Interviewer: An isoleucine juts from one helix of the target, and side chains from two helices of a 92-residue minibinder gather around it. The target is a bacterial mRNA interferase toxin of the RelE/StbE family, from a type II toxin-antitoxin system.

Its sequence is: MDVIWEPEAEADLDSILEYIAKDNIEAAIYVTNEIYQQVSMMLAPVSRRGKKGRVAGTMELVILRTPYIAVYAKKGPLLRIIKVLHGSEVLRFGALKVR

The binder starts as: MFENIENMDEKERKIYEKKVKRYLKAIEVWLDTGGEKLELAEKLLEELEELYEYIKEYAGDLEEFREILERIEELIRRLREAIEELRRRRRR

Backbone model:
Amino acid sequence: MDVIWEPEAEADLDSILEYIAKDNIEAAIYVTNEIYQQVSMMLAPVSRRGKKGRVAGTMELVILRTPYIAVYAKKGPLLRIIKVLHGSEVLRFGALKVR
Amino acid sequence: MFENIENMDEKERKIYEKKVKRYLKAIEVWLDTGGEKLELAEKLLEELEELYEYIKEYAGDLEEFREILERIEELIRRLREAIEELRRRRRR
Repeated sequence: MDVIWEPEAEADLDSILEYIAKDNIEAAIYVTNEIYQQVSMMLAPVSRRGKKGRVAGTMELVILRTPYIAVYAKKGPLLRIIKVLHGSEVLRFGALKVR
Repeated sequence: MFENIENMDEKERKIYEKKVKRYLKAIEVWLDTGGEKLELAEKLLEELEELYEYIKEYAGDLEEFREILERIEELIRRLREAIEELRRRRRR
């Protein structure tokens, strides 16, 4: 099983890192490492999984110890990471997609 | 991320390369927007010096890491300059 980061999700990580690093580089590194590690841990046979996402066809993994959520889709053996959002942005993301 | 780089397959090396680039970007942003904590700058310098030697030893002849080594050298220089300026301010 494999994780594929879509370009937009990679851009989200970069934006998060840049935003935090301006004030707290240690936090920026910590948060981005947690996001990467917890997403990667979903590949394990016994692992924490996301919940059904607000956008149809997606799942949402809360990144523990951070305010962030990874939006992903599972397609056979592939996990596609679509977006990484601050929790406050999830409602807006879901509302912009037709309910 | 100090596992044996030369034993990594291509996929593992690409993941490691991205991880390193994000780390360097965080330091660049911090320096560009202030970088005024002496103790943190000293810690980052030590970490970069260790990372440089690690990558040079285990991946120094790999083309995809040549640019990374150059970026680390530049950041080390910037950190040393920042540290010297911050130390002067404390002595004045």

How are replacements in the binder judged?

Designer: Every structure and outcome here is computed, and none is measured. Each round alters the current lead, the best design so far, and is compared with it.

Interviewer: The first round pairs K11E with R22E. What happens?

Designer: It ranks far worse. On the binder's first helix, K11 forms a salt bridge with target D2, while R22 bridges to target E10 and D14 and lies against L13 and L17. The variant has no reliable bound pose. Acids facing acids probably repel, though neither replacement is tested alone.

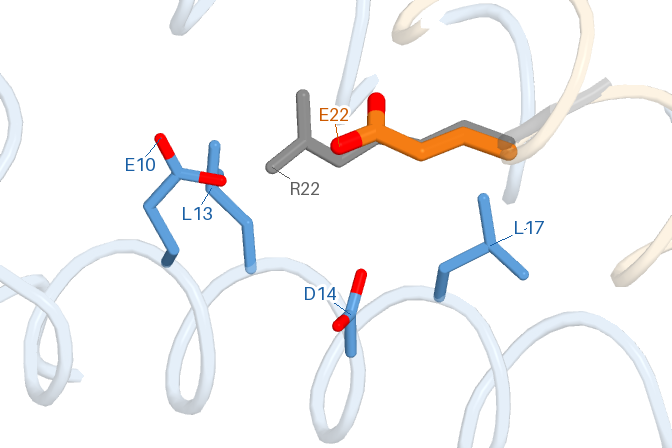
R22E laid onto the earlier pose, with the old side chain gray, the new one orange and target E10, L13, D14 and L17 blue. In every panel, a dashed line is a polar contact in that particular model; the text goes by what most predictions agree on, which may be fewer bonds.

Interviewer: What about N7K with A82V?

Designer: The pair is predicted to be neutral and is not kept. Position 7 is in a loop and 82 in the third helix, and neither holds a contact with the target before or after.

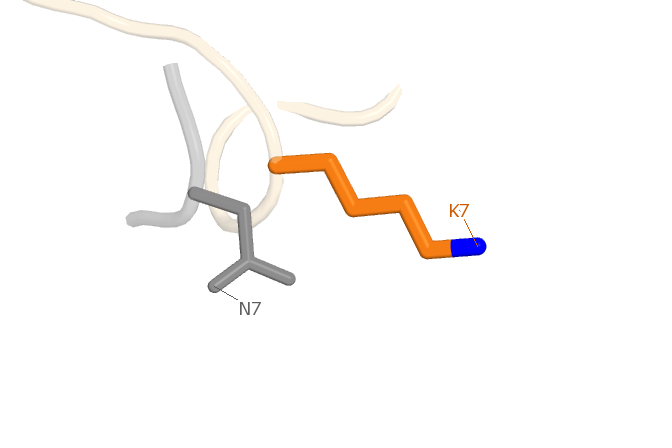
N7K, with the old binder laid onto the new pose and no target residue close enough to draw.

Interviewer: And Y23F with L44R?

Designer: That comes out behind in the prediction. Binder Y23, on the first helix, rests on target I29, and binder L44, on the second, meets target I25, that jutting isoleucine. The variant cannot be placed with confidence. Either the lost hydroxyl or a bulky charge beside the isoleucine could be responsible.

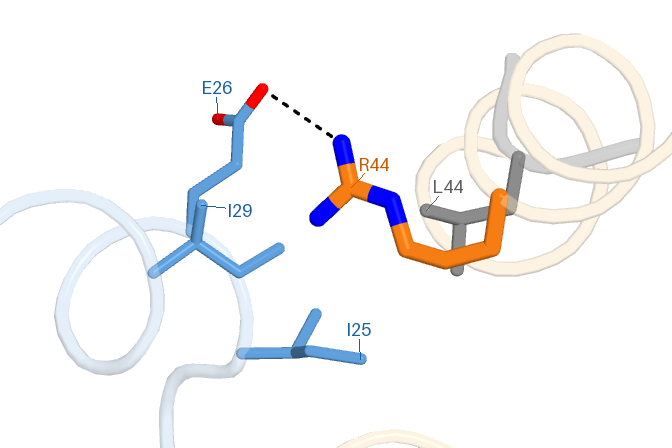
L44R with target I25, E26 and I29.

Interviewer: How does Y23W do alone?

Designer: It ranks worse. Tyrosine's contact with target I29 gives way to an uncertain pose. Tryptophan is also aromatic, so ring size or shape may matter here.

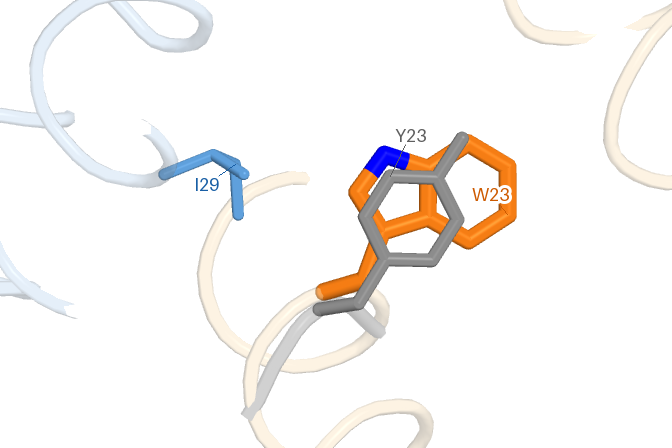
Y23W beside target I29.

Interviewer: What comes of L40F with K43R?

Designer: They are predicted to be strongly deleterious. On the binder's second helix, L40 touches target I25 and E26, and K43 forms a salt bridge with that glutamate. No dependable pose remains. Both replacements keep their chemical class but add bulk, which suggests a tight fit at one position or both.

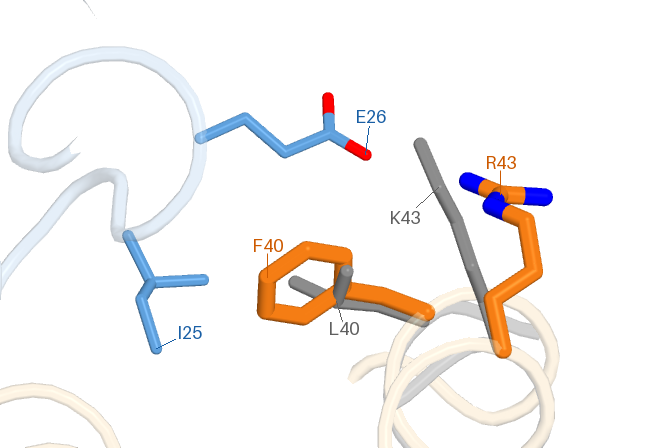
L40F and K43R laid onto the earlier pose, with target I25 and E26.

Interviewer: Next is K25R with E74R.

Designer: This ranks better and becomes the current lead. Binder K25, on the first helix, lies against target L17 and E18. Arginine keeps the leucine contact and makes a salt bridge with the glutamate, which its broad, charged tip suits. Position 74, on the third helix, has no steady contact either way, so K25R is the likelier cause, though it is not isolated.

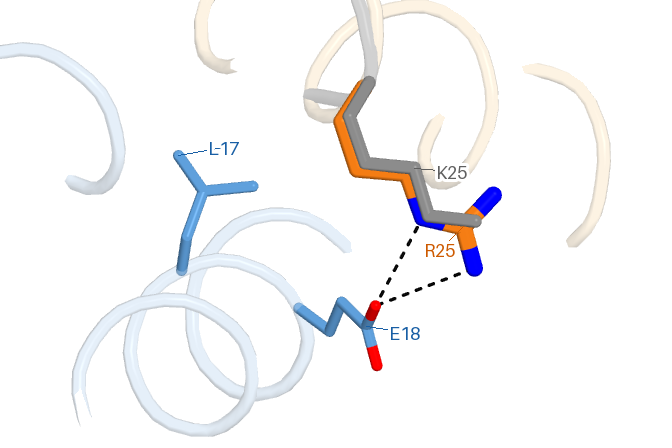
K25R with target L17 and E18.

Interviewer: What does R25Q do to that design?

Designer: It comes out far behind in the prediction. Arginine's contacts with target L17 and E18 give way to an unreliable pose. Glutamine is shorter and uncharged, so reach, positive charge or both seem important.

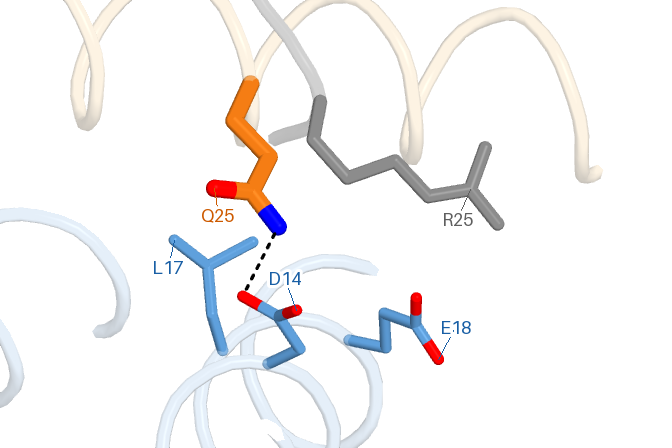
R25Q with target D14, L17 and E18.

Interviewer: And R22H?

Designer: Histidine ranks worse. In the current lead, R22 bridges to target E10 and D14, lies against L13, L17 and Y36, and hydrogen-bonds to that tyrosine. Histidine keeps only the packing against target Y36, presumably being too short and too weakly charged to engage the acids.

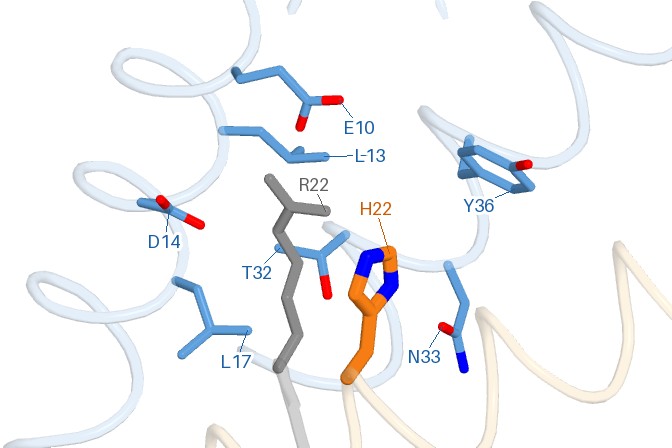
R22H with target residues including E10, D14, L17 and Y36.

Interviewer: How about K11R with R25H?

Designer: The prediction is that they are deleterious. Binder position 11 trades its salt bridge with target D2 for a glancing touch on target M1 and L43. Binder H25 still meets target L17 but loses the bridge to E18. Either lost charge pair could account for the drop.

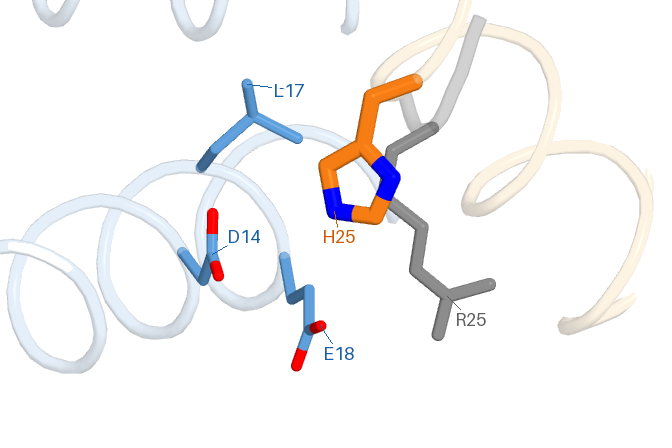
R25H with target D14, L17 and E18.

Interviewer: Where does L44N land?

Designer: It comes out ahead in the prediction and is carried forward. Leucine sits against target I25, whereas the polar asparagine only grazes it. Elsewhere, binder R22 gains a hydrogen bond to target N33, while binder R22 and A26 lose contact with target L17. These contacts do not clearly explain the gain.

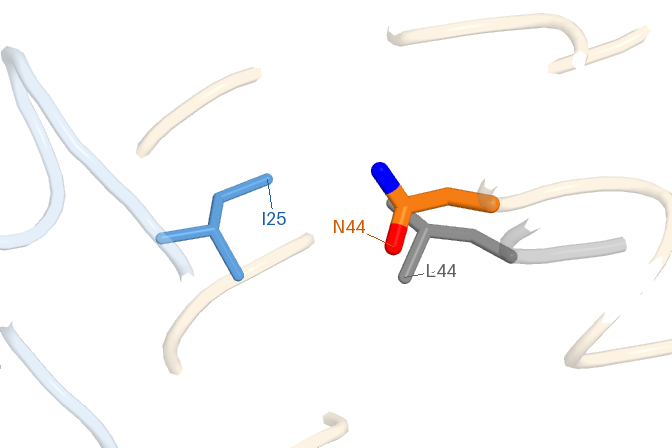
L44N beside target I25.

Interviewer: What about G35N?

Designer: It ranks about the same, so the current lead stands. This loop position has no lasting contact with the target as either glycine or asparagine.

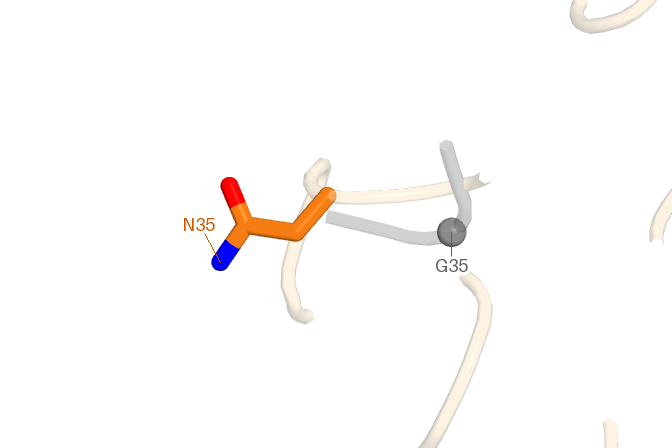
G35N, with no target residue near enough to draw.

Interviewer: And Y23K together with R25E?

Designer: That round ranks far worse. Binder Y23 covers target I29, and binder R25 engages target L17 and E18, but the variant has no trustworthy pose. A charge replaces a ring over a hydrophobic residue, and an acid replaces the partner of an acid. Either could hurt.

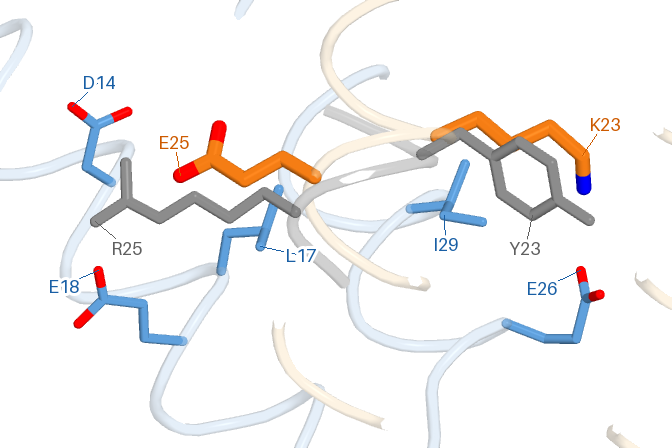
R25E and Y23K with target D14, L17, E18, E26 and I29.

Interviewer: How do V20A and L40M fare?

Designer: They are predicted to be beneficial, and both join the current lead. Binder L40 by now only brushes target I25, while methionine settles against target N24 and I25, perhaps because its flexible chain follows the surface better. Position 20, on the first helix, makes no steady contact either way, but an indirect contribution is possible. Binder K37 also gains a hydrogen bond to the backbone of target D23, and binder N44 closes onto target I25. One possible cost is that binder E47 nears the like-charged target E26.

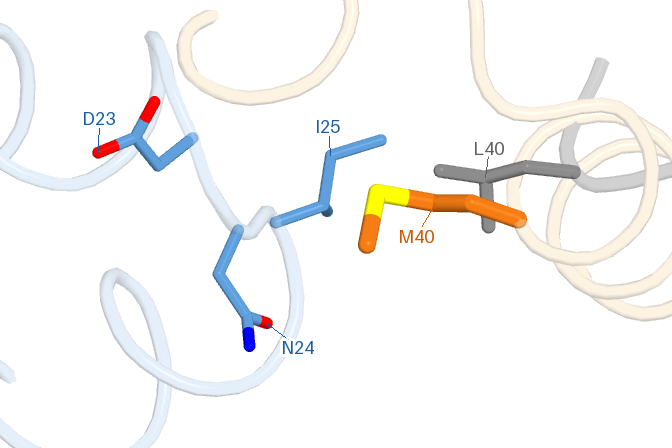
L40M with target D23, N24 and I25.

Interviewer: What is the result for W30E?

Designer: It falls far behind in the prediction. Binder W30, on the first helix, lays its large ring against target I25, and with glutamate the pose becomes uncertain. A small, charged side chain is probably poor cover for that hydrophobic surface.

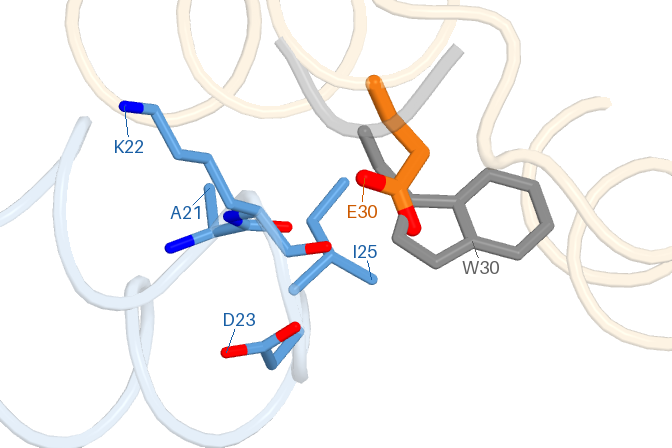
W30E with target A21, K22, D23 and I25.

Interviewer: And M40H with N44F?

Designer: The pair ranks far worse. Binder M40 and N44 both touch target I25, with the methionine also reaching target N24, and the variant finds no convincing pose. Rigid rings may crowd this spot, though their separate effects are unknown.

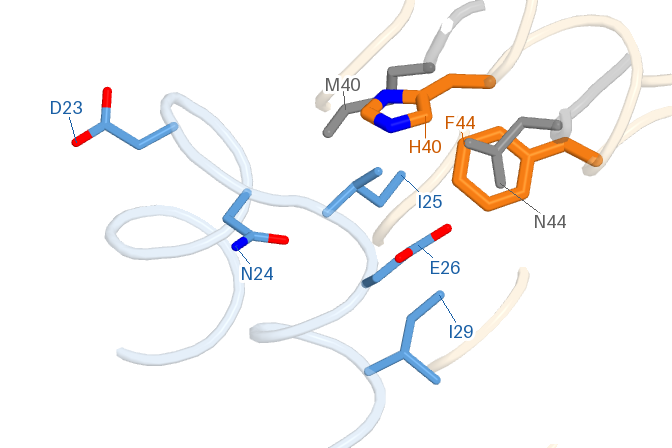
M40H and N44F with target D23, N24, I25, E26 and I29.

Interviewer: What about R25H with V29P?

Designer: Together they are predicted to be highly deleterious. Binder R25 meets target L17 and bridges to E18, while binder V29 nestles against target E18, A21 and K22. The variant cannot be reliably placed. Histidine lacks that bridge in its earlier round, and proline probably adds trouble by breaking the first helix's backbone hydrogen bonding.

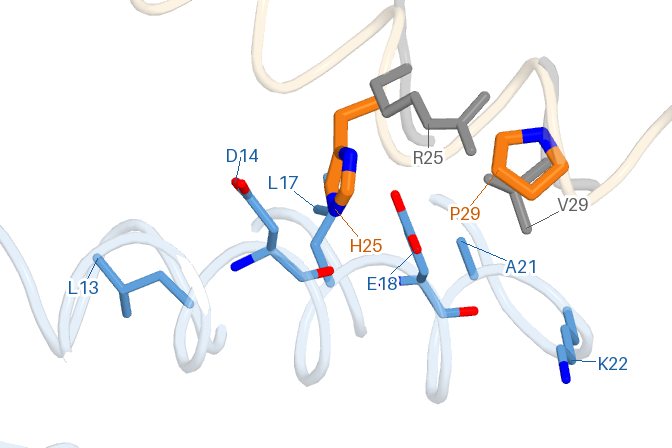
R25H and V29P laid onto the earlier pose, with target residues including L17, E18, A21 and K22.

Interviewer: How does K56E compare?

Designer: It comes out level in the prediction and is not kept. This second-helix position has no steady target contact with either charge, which probably explains the tolerance.

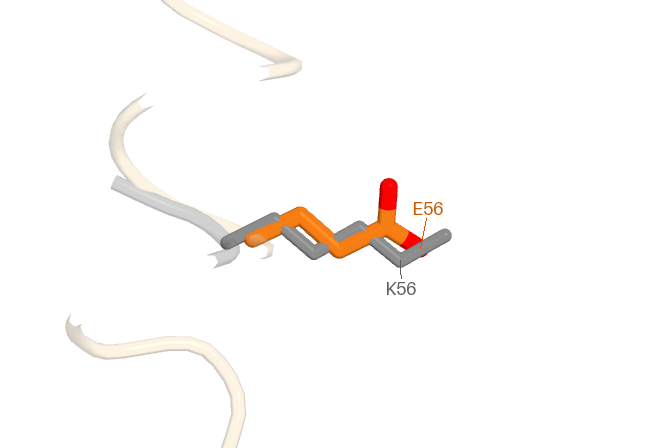
K56E, with no target residue within drawing distance.

Interviewer: And M40A?

Designer: Alanine ranks far worse. It loses methionine's contacts with target N24 and I25. Other contacts go too: binder A26 with target I29, binder K37 with the backbone of target D23, and binder N44 with target I25. This single replacement suggests that a long side chain at 40 supports the surrounding interface.

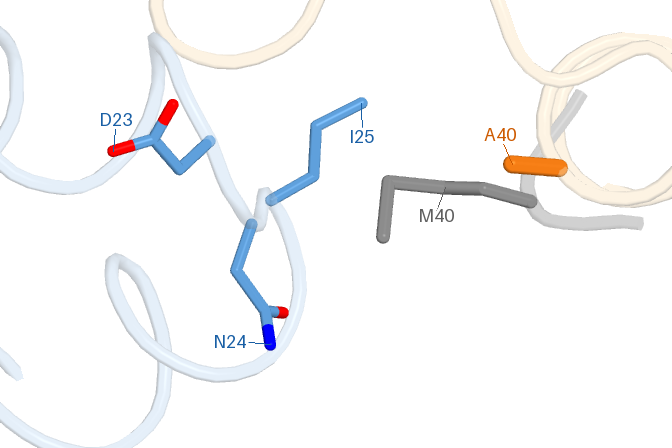
M40A with target D23, N24 and I25.

Interviewer: What happens with R22M and K37R?

Designer: They come out far behind in the prediction. In the current lead, R22 only rests on target Y36. Methionine keeps that contact and adds target L13, L17 and T32, and binder I15 also reaches the tyrosine. But R37, in the binder's loop, loses lysine's hydrogen bond to target D23. Binder Y23 and I27 leave target I25, and binder V29 leaves target K22. Extra packing at one end apparently cannot offset losses at the other, though neither replacement can be blamed alone.

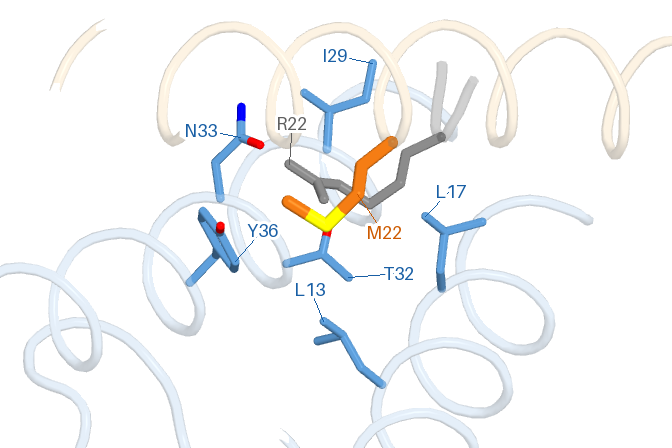
R22M with target residues including L13, L17, T32 and Y36.

Interviewer: Which design is best overall?

Designer: The one carrying V20A, K25R, L40M, L44N and E74R. It ranks far better than the start, and its interface is predicted with confidence.

Its sequence is: MFENIENMDEKERKIYEKKAKRYLRAIEVWLDTGGEKLEMAEKNLEELEELYEYIKEYAGDLEEFREILERIERLIRRLREAIEELRRRRRR

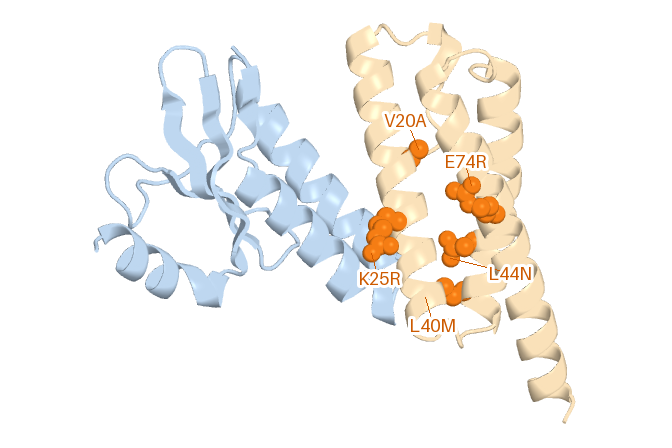
The whole final complex, with the target pale blue, the binder pale orange and side chains that differ from the start as orange spheres.

Interviewer: So what does this target want from a binder?

Designer: The predictions favor a fitted, mostly hydrophobic cover over target I25 and I29, built from binder Y23, A26, I27, W30 and M40. They prefer tyrosine to tryptophan at 23, a large ring to an acid at 30, and a long, flexible side chain at 40. At neighboring position 44, asparagine ranks better than leucine, so more hydrophobic is not always better.

Around that patch, they favor positive charges facing the target's acids, most clearly binder R25 against target E18. Arginine also beats histidine at binder position 22, although its modelled contacts vary between designs. Binder K18 and K43 pair with target E10 and E26, binder K37 reaches the backbone of target D23, and binder V29 sits against target A21, but none of these is tested alone.

The predictions argue against acids at binder positions 22, 25 and 30, a very short side chain at 40, rings at 40 and 44, and proline within the first helix, with several of those warnings resting on paired replacements. Rounds that change only positions away from the interface leave predicted binding about the same.